Client: The target is a cupin type-2 domain-containing protein from the Cyanobacteriota/Melainabacteria group, with this sequence: MKRNVNYLLIAALCWTGLAAGAAAEPASVAAQRAAGPSAHQISQQIEYQAERPAKKVLFATPHYELILFAFDKGQNLPEHTEPFAAYVQLLEGEGILTLAGREIPLKAGEGFSLPADIPHGIKAPGRFKMLLLKQAGGH
The starting nanobody is: QVQLQESGGGLVQAGGSLRLSCAASGNTSSIYYMGWYRQAPGKEREFVAGIISGDTYYADSVKGRFTISRDNAKNTVYLQMNSLKPEDTAVYYCAAGVVGSLPQYWGQGTQVTVSS

Co-folded model of the target and the binder:
Amino acid sequence: MKRNVNYLLIAALCWTGLAAGAAAEPASVAAQRAAGPSAHQISQQIEYQAERPAKKVLFATPHYELILFAFDKGQNLPEHTEPFAAYVQLLEGEGILTLAGREIPLKAGEGFSLPADIPHGIKAPGRFKMLLLKQAGGH
Amino acid sequence: QVQLQESGGGLVQAGGSLRLSCAASGNTSSIYYMGWYRQAPGKEREFVAGIISGDTYYADSVKGRFTISRDNAKNTVYLQMNSLKPEDTAVYYCAAGVVGSLPQYWGQGTQVTVSS
């Protein structure tokens, strides 16, 4: 059993270096950043592609990987298994996680803890982007 | 920390039944998932059945024969195994997922042997 659990540290870009005061951002700016300034920028680091879902490793350590996925409409993944537990979080759009034959709809801002070895897949009735946090290596 | 202890394994003839139990102890209030897995000699571990927030999930190979249930008051999950086949022979492991922990917790396993 590994004792060191590395928490996901979402990269916080210090954008506001010259701001004179700690003014709260307007509500409309927060809405434009529906996944937050960092999450909005993260989702822009990957583009939808035609032939297969896009994948980009954002962060990797010996203990875990943080991976960004983009699924265009119809880019389904049939059920498969992985020997590691994972956490899924939708950043934009809506998707369907299948789990042992059952459908679990997810929307932007929703997450799901995915147990090890359960058959799971993806249905993409529309396009979406998601983060995956998984154990690295599983050894 | 969560500790898991399986029980109820044994030898049974094909067509028979067994009920496995898995008791969780420790910091059990954050358990969101409990499930059963099995591993036969020389094979990879495979998912058998699980409960996530009250919803049940089954591998195709056991649907209709196995039933998972959970007693939240006892922090115990059960696997009722009916119509057992020699192919069900394996070490059965209990696992638990805990909010805030990416790795799952695992029990030590209990042997199930189904003779023809």
Where do they meet?

Consultant: All structures and binding effects here are computed, not measured. Numbering runs sequentially along each chain, with no antibody scheme. The site centres on the target's stretch from Phe112 to Pro119, flanked by Leu99 to Ile104 on one side and by Ala85 and Gln135 on the other.

The binder's CDR1 lays Tyr32 and Tyr33 on that central stretch, while framework residues Tyr37, Arg45 and Phe47 gather around target Asp117. CDR2 reaches target Arg102, and CDR3 reaches target Gln135 and Ala116.

Client: Call the best design so far the incumbent, and compare each mutant with it. What does G54S do?

Consultant: It is predicted to be harmless, with no real gain. Neither glycine nor serine at this CDR2 position keeps a steady contact with the target, so the added hydroxyl seems to have no partner there. The starting design remains the incumbent.

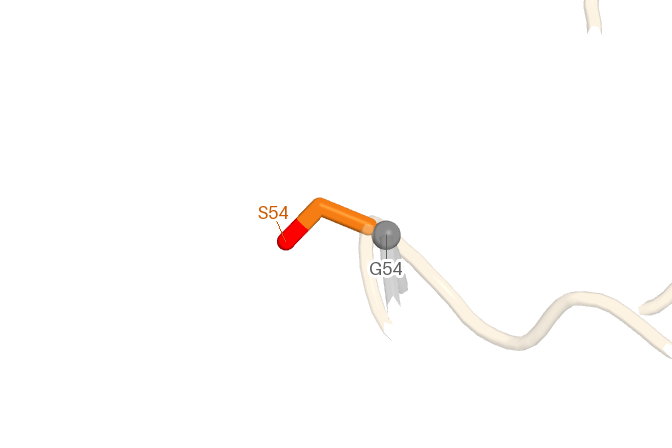
G54S, with no target residue near enough to draw; close-ups show old side chains in gray, new ones in orange and target residues in blue. These views use one predicted model apiece and draw its polar contacts as dashes; a bond that most other predictions lack is treated as absent in the text.

Client: What about Y57D+L102N?

Consultant: Computed binding goes down sharply, and the mutant has no reliable placement on the target. In CDR2, binder Tyr57 lies against target Leu99, Ala100 and Arg102; in CDR3, binder Leu102 touches target Ala86, Lys134 and Gln135. Both swaps trade greasy surface for small polar groups, so either could be responsible.

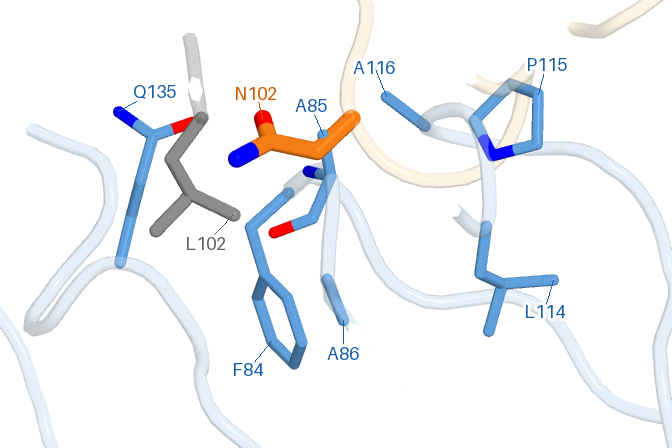
L102N, overlaid on the incumbent's pose, near target Phe84, Ala85, Ala86 and Gln135.

Client: And Y57T+Y105Q?

Consultant: The modelled interface deteriorates badly, again without a trustworthy pose. Binder Tyr105 has no lasting target contact, so suspicion falls on position 57, where threonine is much shorter than the ring it replaces. An effect of Gln105 on CDR3's shape remains possible.

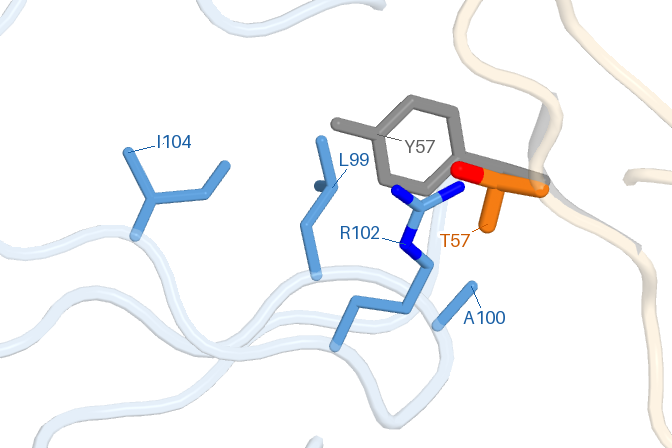
Y57T, overlaid on the incumbent's pose, with target Leu99, Ala100, Arg102 and Ile104.

Client: What does Y57E do alone?

Consultant: It is predicted to be very harmful, and no convincing complex forms. This isolates binder position 57. Glutamate might look like a partner for target Arg102, but the tyrosine also covers Leu99 and Ala100. That patch probably needs a broad, mostly nonpolar face, which a carboxylate cannot supply.

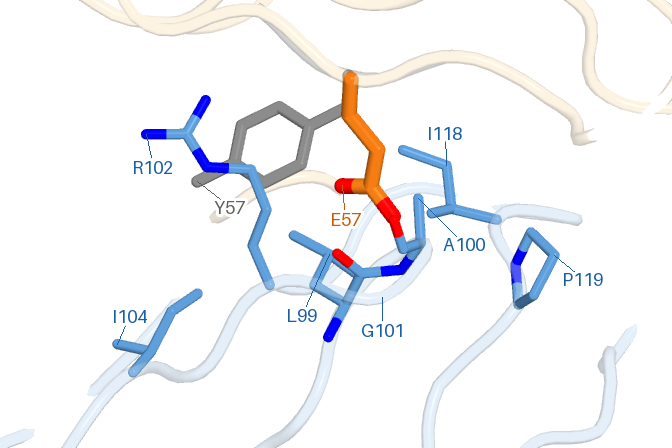
Y57E, overlaid on the incumbent's pose, among target Leu99, Ala100, Arg102 and Ile118.

Client: How does D55K+Y57S fare?

Consultant: Predicted affinity is far lower, and the binder's position becomes uncertain. Binder Asp55 forms a salt bridge with target Arg102, so lysine would set like charges together. Serine also removes the ring at 57, which leaves the cost of the charge reversal unknown.

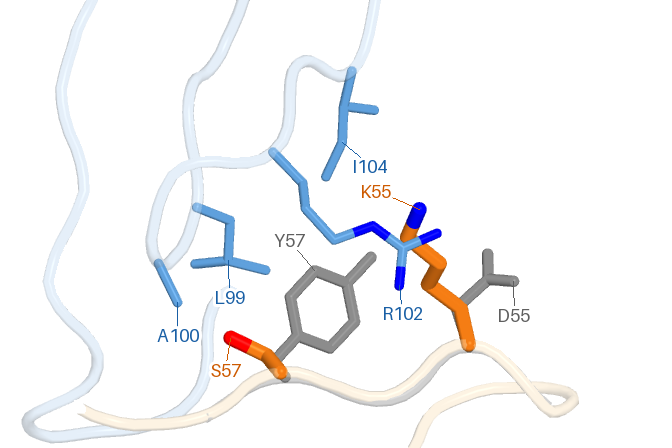
Y57S and D55K, overlaid on the incumbent's pose, with target Leu99, Ala100, Arg102 and Ile104.

Client: Take Y33I+T56G.

Consultant: The pair is predicted to destabilize the complex severely, leaving no dependable pose. Binder Tyr33 rests on target Pro115 and Ile118, and branched isoleucine may fit them less well than a flat ring. Binder Thr56 hydrogen-bonds to target Arg102 through its backbone; glycine could keep that bond but may loosen the loop. The two effects cannot be separated.

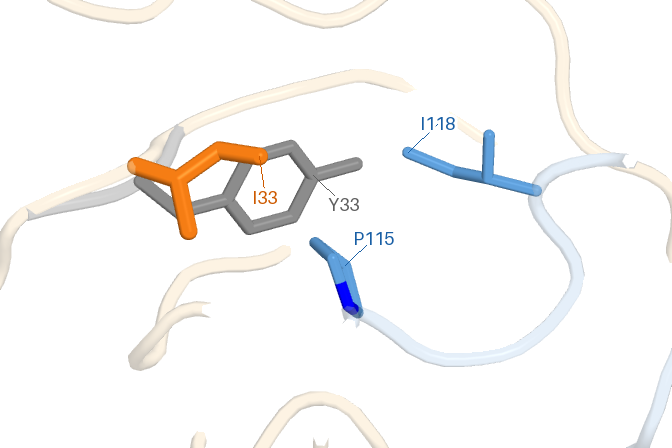
Y33I, overlaid on the incumbent's pose, beside target Pro115 and Ile118.

Client: What happens with Y33P+Y57E?

Consultant: Computed binding goes down steeply, with no credible docking. Y57E does that by itself, so we learn little about proline at binder position 33, although it would remove the ring that covers target Pro115 and Ile118.

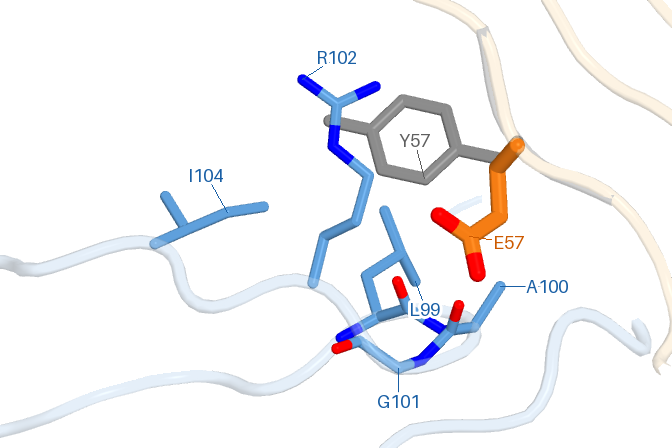
Y57E in this double mutant, overlaid on the incumbent's pose, with target Leu99, Ala100, Arg102 and Ile104.

Client: What about P103D?

Consultant: Predicted affinity is higher, and this mutant becomes the incumbent. In CDR3, binder Pro103 simply leans on target Gln135, whereas aspartate hydrogen-bonds to it. Binder Leu102 also picks up target Tyr64, while binder Gln104 leaves target Ala85. The gain may come from the new bond or from releasing proline's constraint on the loop.

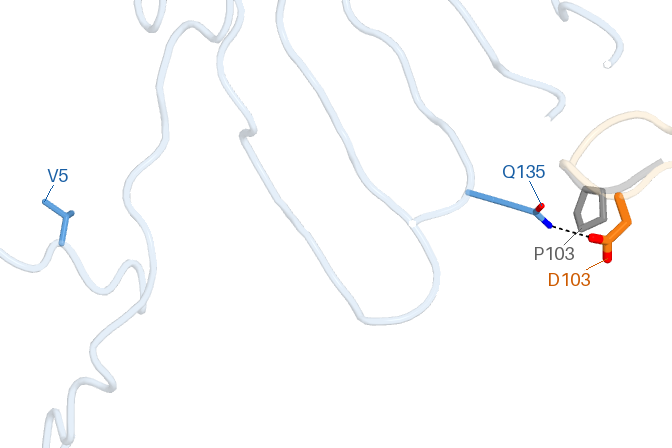
P103D with target Val5 and Gln135.

Client: And Y32R+Y58E on that background?

Consultant: The modelled interface deteriorates, so neither swap is kept. Binder Tyr32 sits against target Ser113, but arginine finds no steady partner. Binder position 58 only grazes target Ala100 with either side chain. Losing the ring at 32 is the likelier cause, and a new contact between binder Leu102 and target Ala85 does not make up the difference.

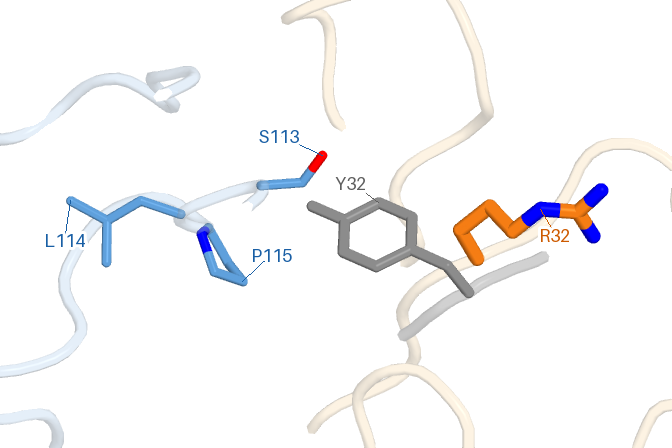
Y32R beside target Ser113, Leu114 and Pro115.

Client: What does G54S+Q104N do?

Consultant: It is predicted to stabilize the complex, and both swaps join the incumbent. Like glutamine, binder Asn104 hydrogen-bonds to the backbone of target Ala116, but the shorter amide also bonds to Asp117, while giving up contact with Pro115. Ser54 still has no steady contact and made no difference alone, so Asn104 is the probable source.

The neighbours adjust too. Binder Tyr37 moves its hydrogen bond from the backbone of target Ala116 to that of Asp117. Binder Phe47 gains target Ala100 and binder Tyr57 gains target Ile118, while binder Leu102 lets go of target Tyr64 and Ala86.

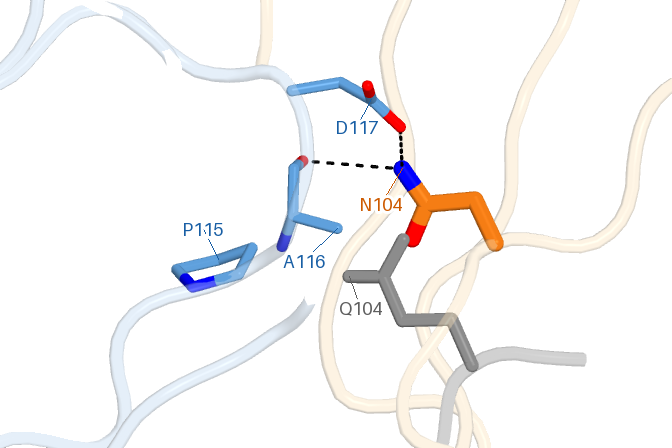
Q104N with target Pro115, Ala116 and Asp117.

Client: How about Y33M?

Consultant: That swap is predicted to be strongly harmful. In the incumbent, binder Tyr33 rests on target Pro115; methionine touches both Pro115 and Ile118. Yet binder Ile52 loses target Phe112, and binder Tyr57 loses target Ile118. The rigid ring may help seat the neighbouring CDR2 in a way a flexible chain cannot.

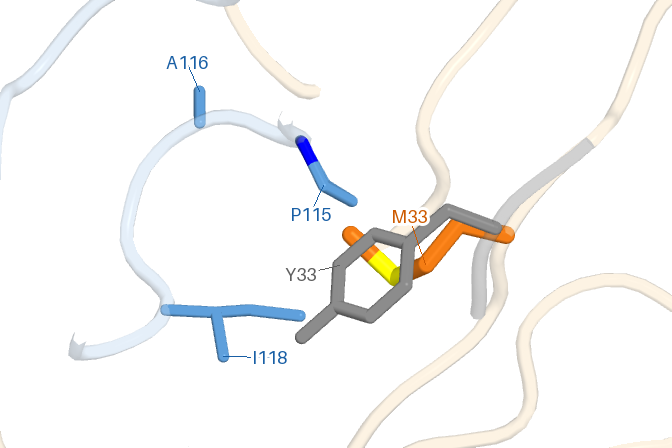
Y33M with target Pro115, Ala116 and Ile118.

Client: And Y32N+Y58T?

Consultant: Computed binding goes down. Binder Tyr32 now lies against target Pro115, a contact that asparagine fails to keep, while Thr58 skims target Ala100 just as tyrosine does. Aromatic rings stack well on proline, which again points toward position 32 without isolating it.

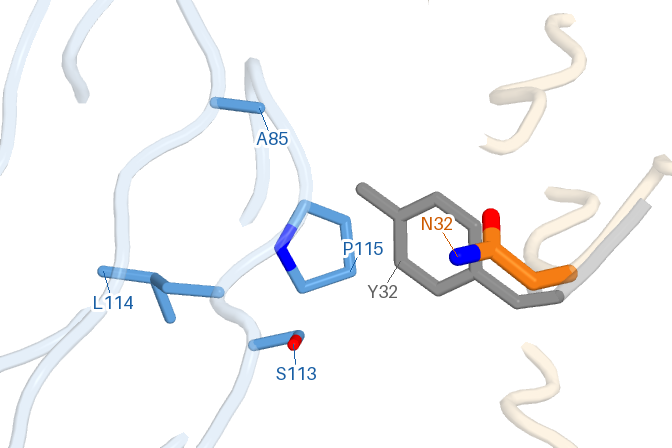
Y32N near target Ala85, Ser113, Leu114 and Pro115.

Client: What is the result of I52L+Y57W?

Consultant: Predicted affinity is much lower. Binder Leu52 keeps isoleucine's contacts with target Phe112 and Pro115. Binder Trp57 keeps tyrosine's contacts with target Leu99, Arg102, Ile104 and Ile118, and adds Ala100. The only loss is between binder Asp103 and target Phe84, so the contacts hardly explain such a drop. Either new shape might fit poorly.

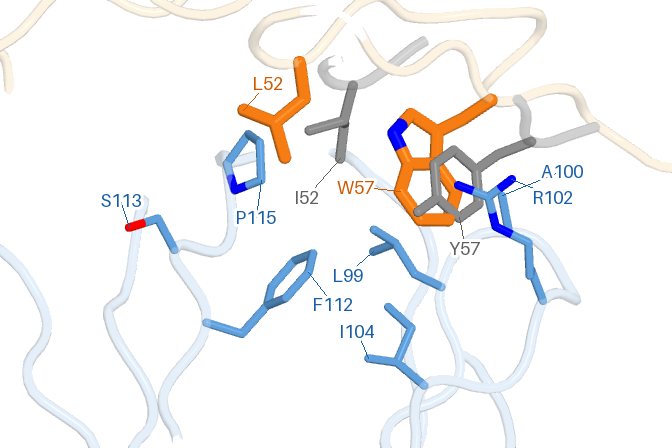
Y57W and I52L with target Leu99, Arg102, Ile104, Phe112 and Pro115.

Client: What about Y32S+T56V?

Consultant: This mutant is predicted to destabilize the complex. Binder Val56 preserves the hydrogen bond to target Arg102, as suits a bond made by the backbone. Binder Ser32 loses tyrosine's contact with target Pro115, presumably being too short, and is the stronger suspect.

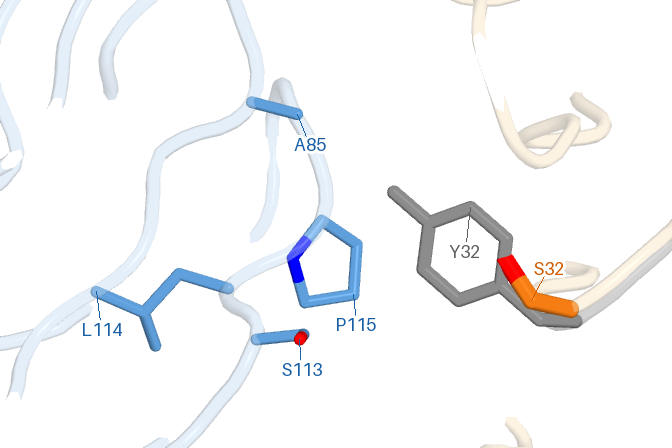
Y32S near target Ala85, Ser113, Leu114 and Pro115.

Client: And L102P+D103K?

Consultant: The modelled interface improves, making this the incumbent. By now binder Leu102 touches target Phe84 and Gln135 and shares a backbone-to-backbone hydrogen bond with Ala85. Proline keeps the bond and Gln135 but drops Phe84. Binder Lys103 lies against target Phe84, as aspartate does.

No new contact explains the gain. Proline may stiffen CDR3 in a useful shape, or lysine's long hydrocarbon stem may suit the aromatic ring, but neither swap appears alone.

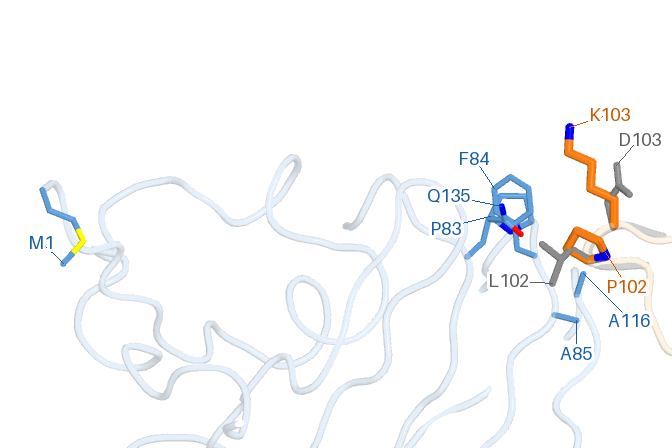
L102P and D103K with target Pro83, Phe84, Ala85 and Gln135.

Client: How does Y33H+Y57R compare?

Consultant: Computed binding goes down drastically, and the pose can no longer be trusted. Histidine offers target Pro115 a smaller, more polar ring. Arginine at binder position 57 would bring a positive charge beside target Arg102 and the greasy Leu99, Ile104 and Ile118. Both look unfavourable, though their shares are unknown.

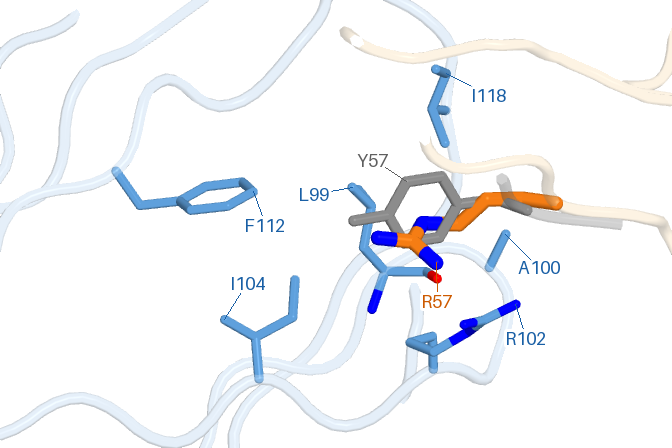
Y57R, overlaid on the incumbent's pose, among target Leu99, Arg102, Ile104 and Ile118.

Client: What about T56S+Y58F?

Consultant: Predicted affinity is essentially unchanged, so the incumbent stays. Binder Ser56 retains the backbone bond to target Arg102, and binder Phe58 only brushes target Ala100, like tyrosine. Threonine's methyl and tyrosine's hydroxyl appear dispensable here.

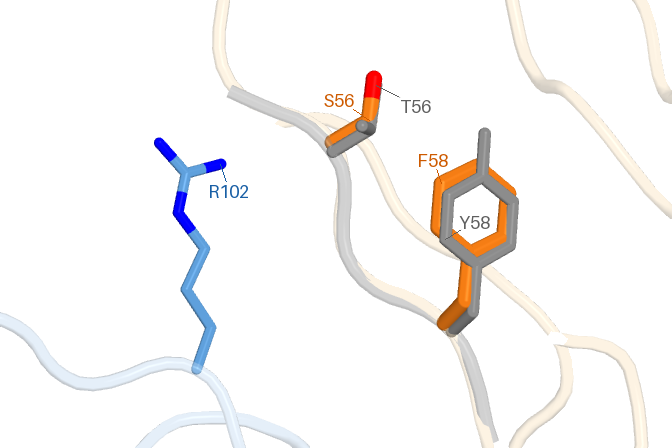
T56S and Y58F with target Arg102.

Client: And Y33E?

Consultant: The modelled interface deteriorates greatly. Binder Glu33 still touches target Pro115, but binder Tyr32 loses target Ser113 and Pro115, and binder Tyr37 loses its bond to the backbone of target Asp117. As with methionine, the damage spreads, suggesting that Tyr33 supports its neighbours. A charge on this nonpolar surface probably adds to the cost.

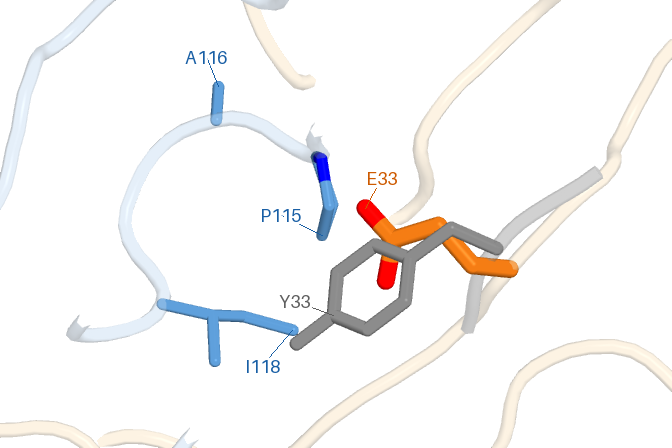
Y33E with target Pro115, Ala116 and Ile118.

Client: Which design is best overall?

Consultant: The one carrying G54S+L102P+P103K+Q104N relative to the start. Its predicted affinity is far higher, and its interface is modelled with confidence. Its sequence is: QVQLQESGGGLVQAGGSLRLSCAASGNTSSIYYMGWYRQAPGKEREFVAGIISSDTYYADSVKGRFTISRDNAKNTVYLQMNSLKPEDTAVYYCAAGVVGSPKNYWGQGTQVTVSS

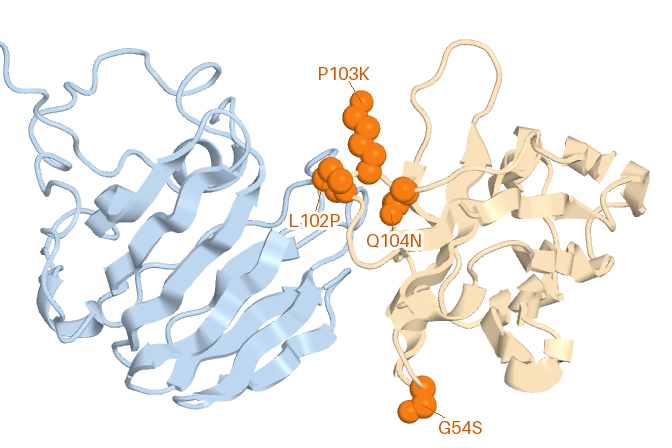
The final complex, with the target in pale blue, the binder in pale orange and the side chains that differ from the start as orange spheres.

Client: So what does this target want from a binder?

Consultant: The predictions favor tyrosine at binder position 33, over target Pro115, and at 57, over target Leu99, Arg102, Ile104 and Ile118. Every mutant replacing either has much lower computed binding, even with a hydrophobic or aromatic substitute. Tyr32 on target Ser113 and Pro115 also looks worth keeping, though that evidence comes from paired swaps. The final model retains binder Ile52 against target Phe112, and framework Tyr37, Phe47 and Trp106 along target Asp117 to Pro119.

In CDR3, the predictions favor a short amide at 104, bonding to target Ala116 and Asp117, and proline at 102 together with lysine at 103, beside target Phe84, Ala85 and Gln135. Binder positions 54, 56 and 58 tolerate conservative swaps, with 56 bonding through its backbone.

Avoid small or charged replacements for the tyrosines at 32, 33 and 57, and do not assume that touching more of the target means higher predicted affinity.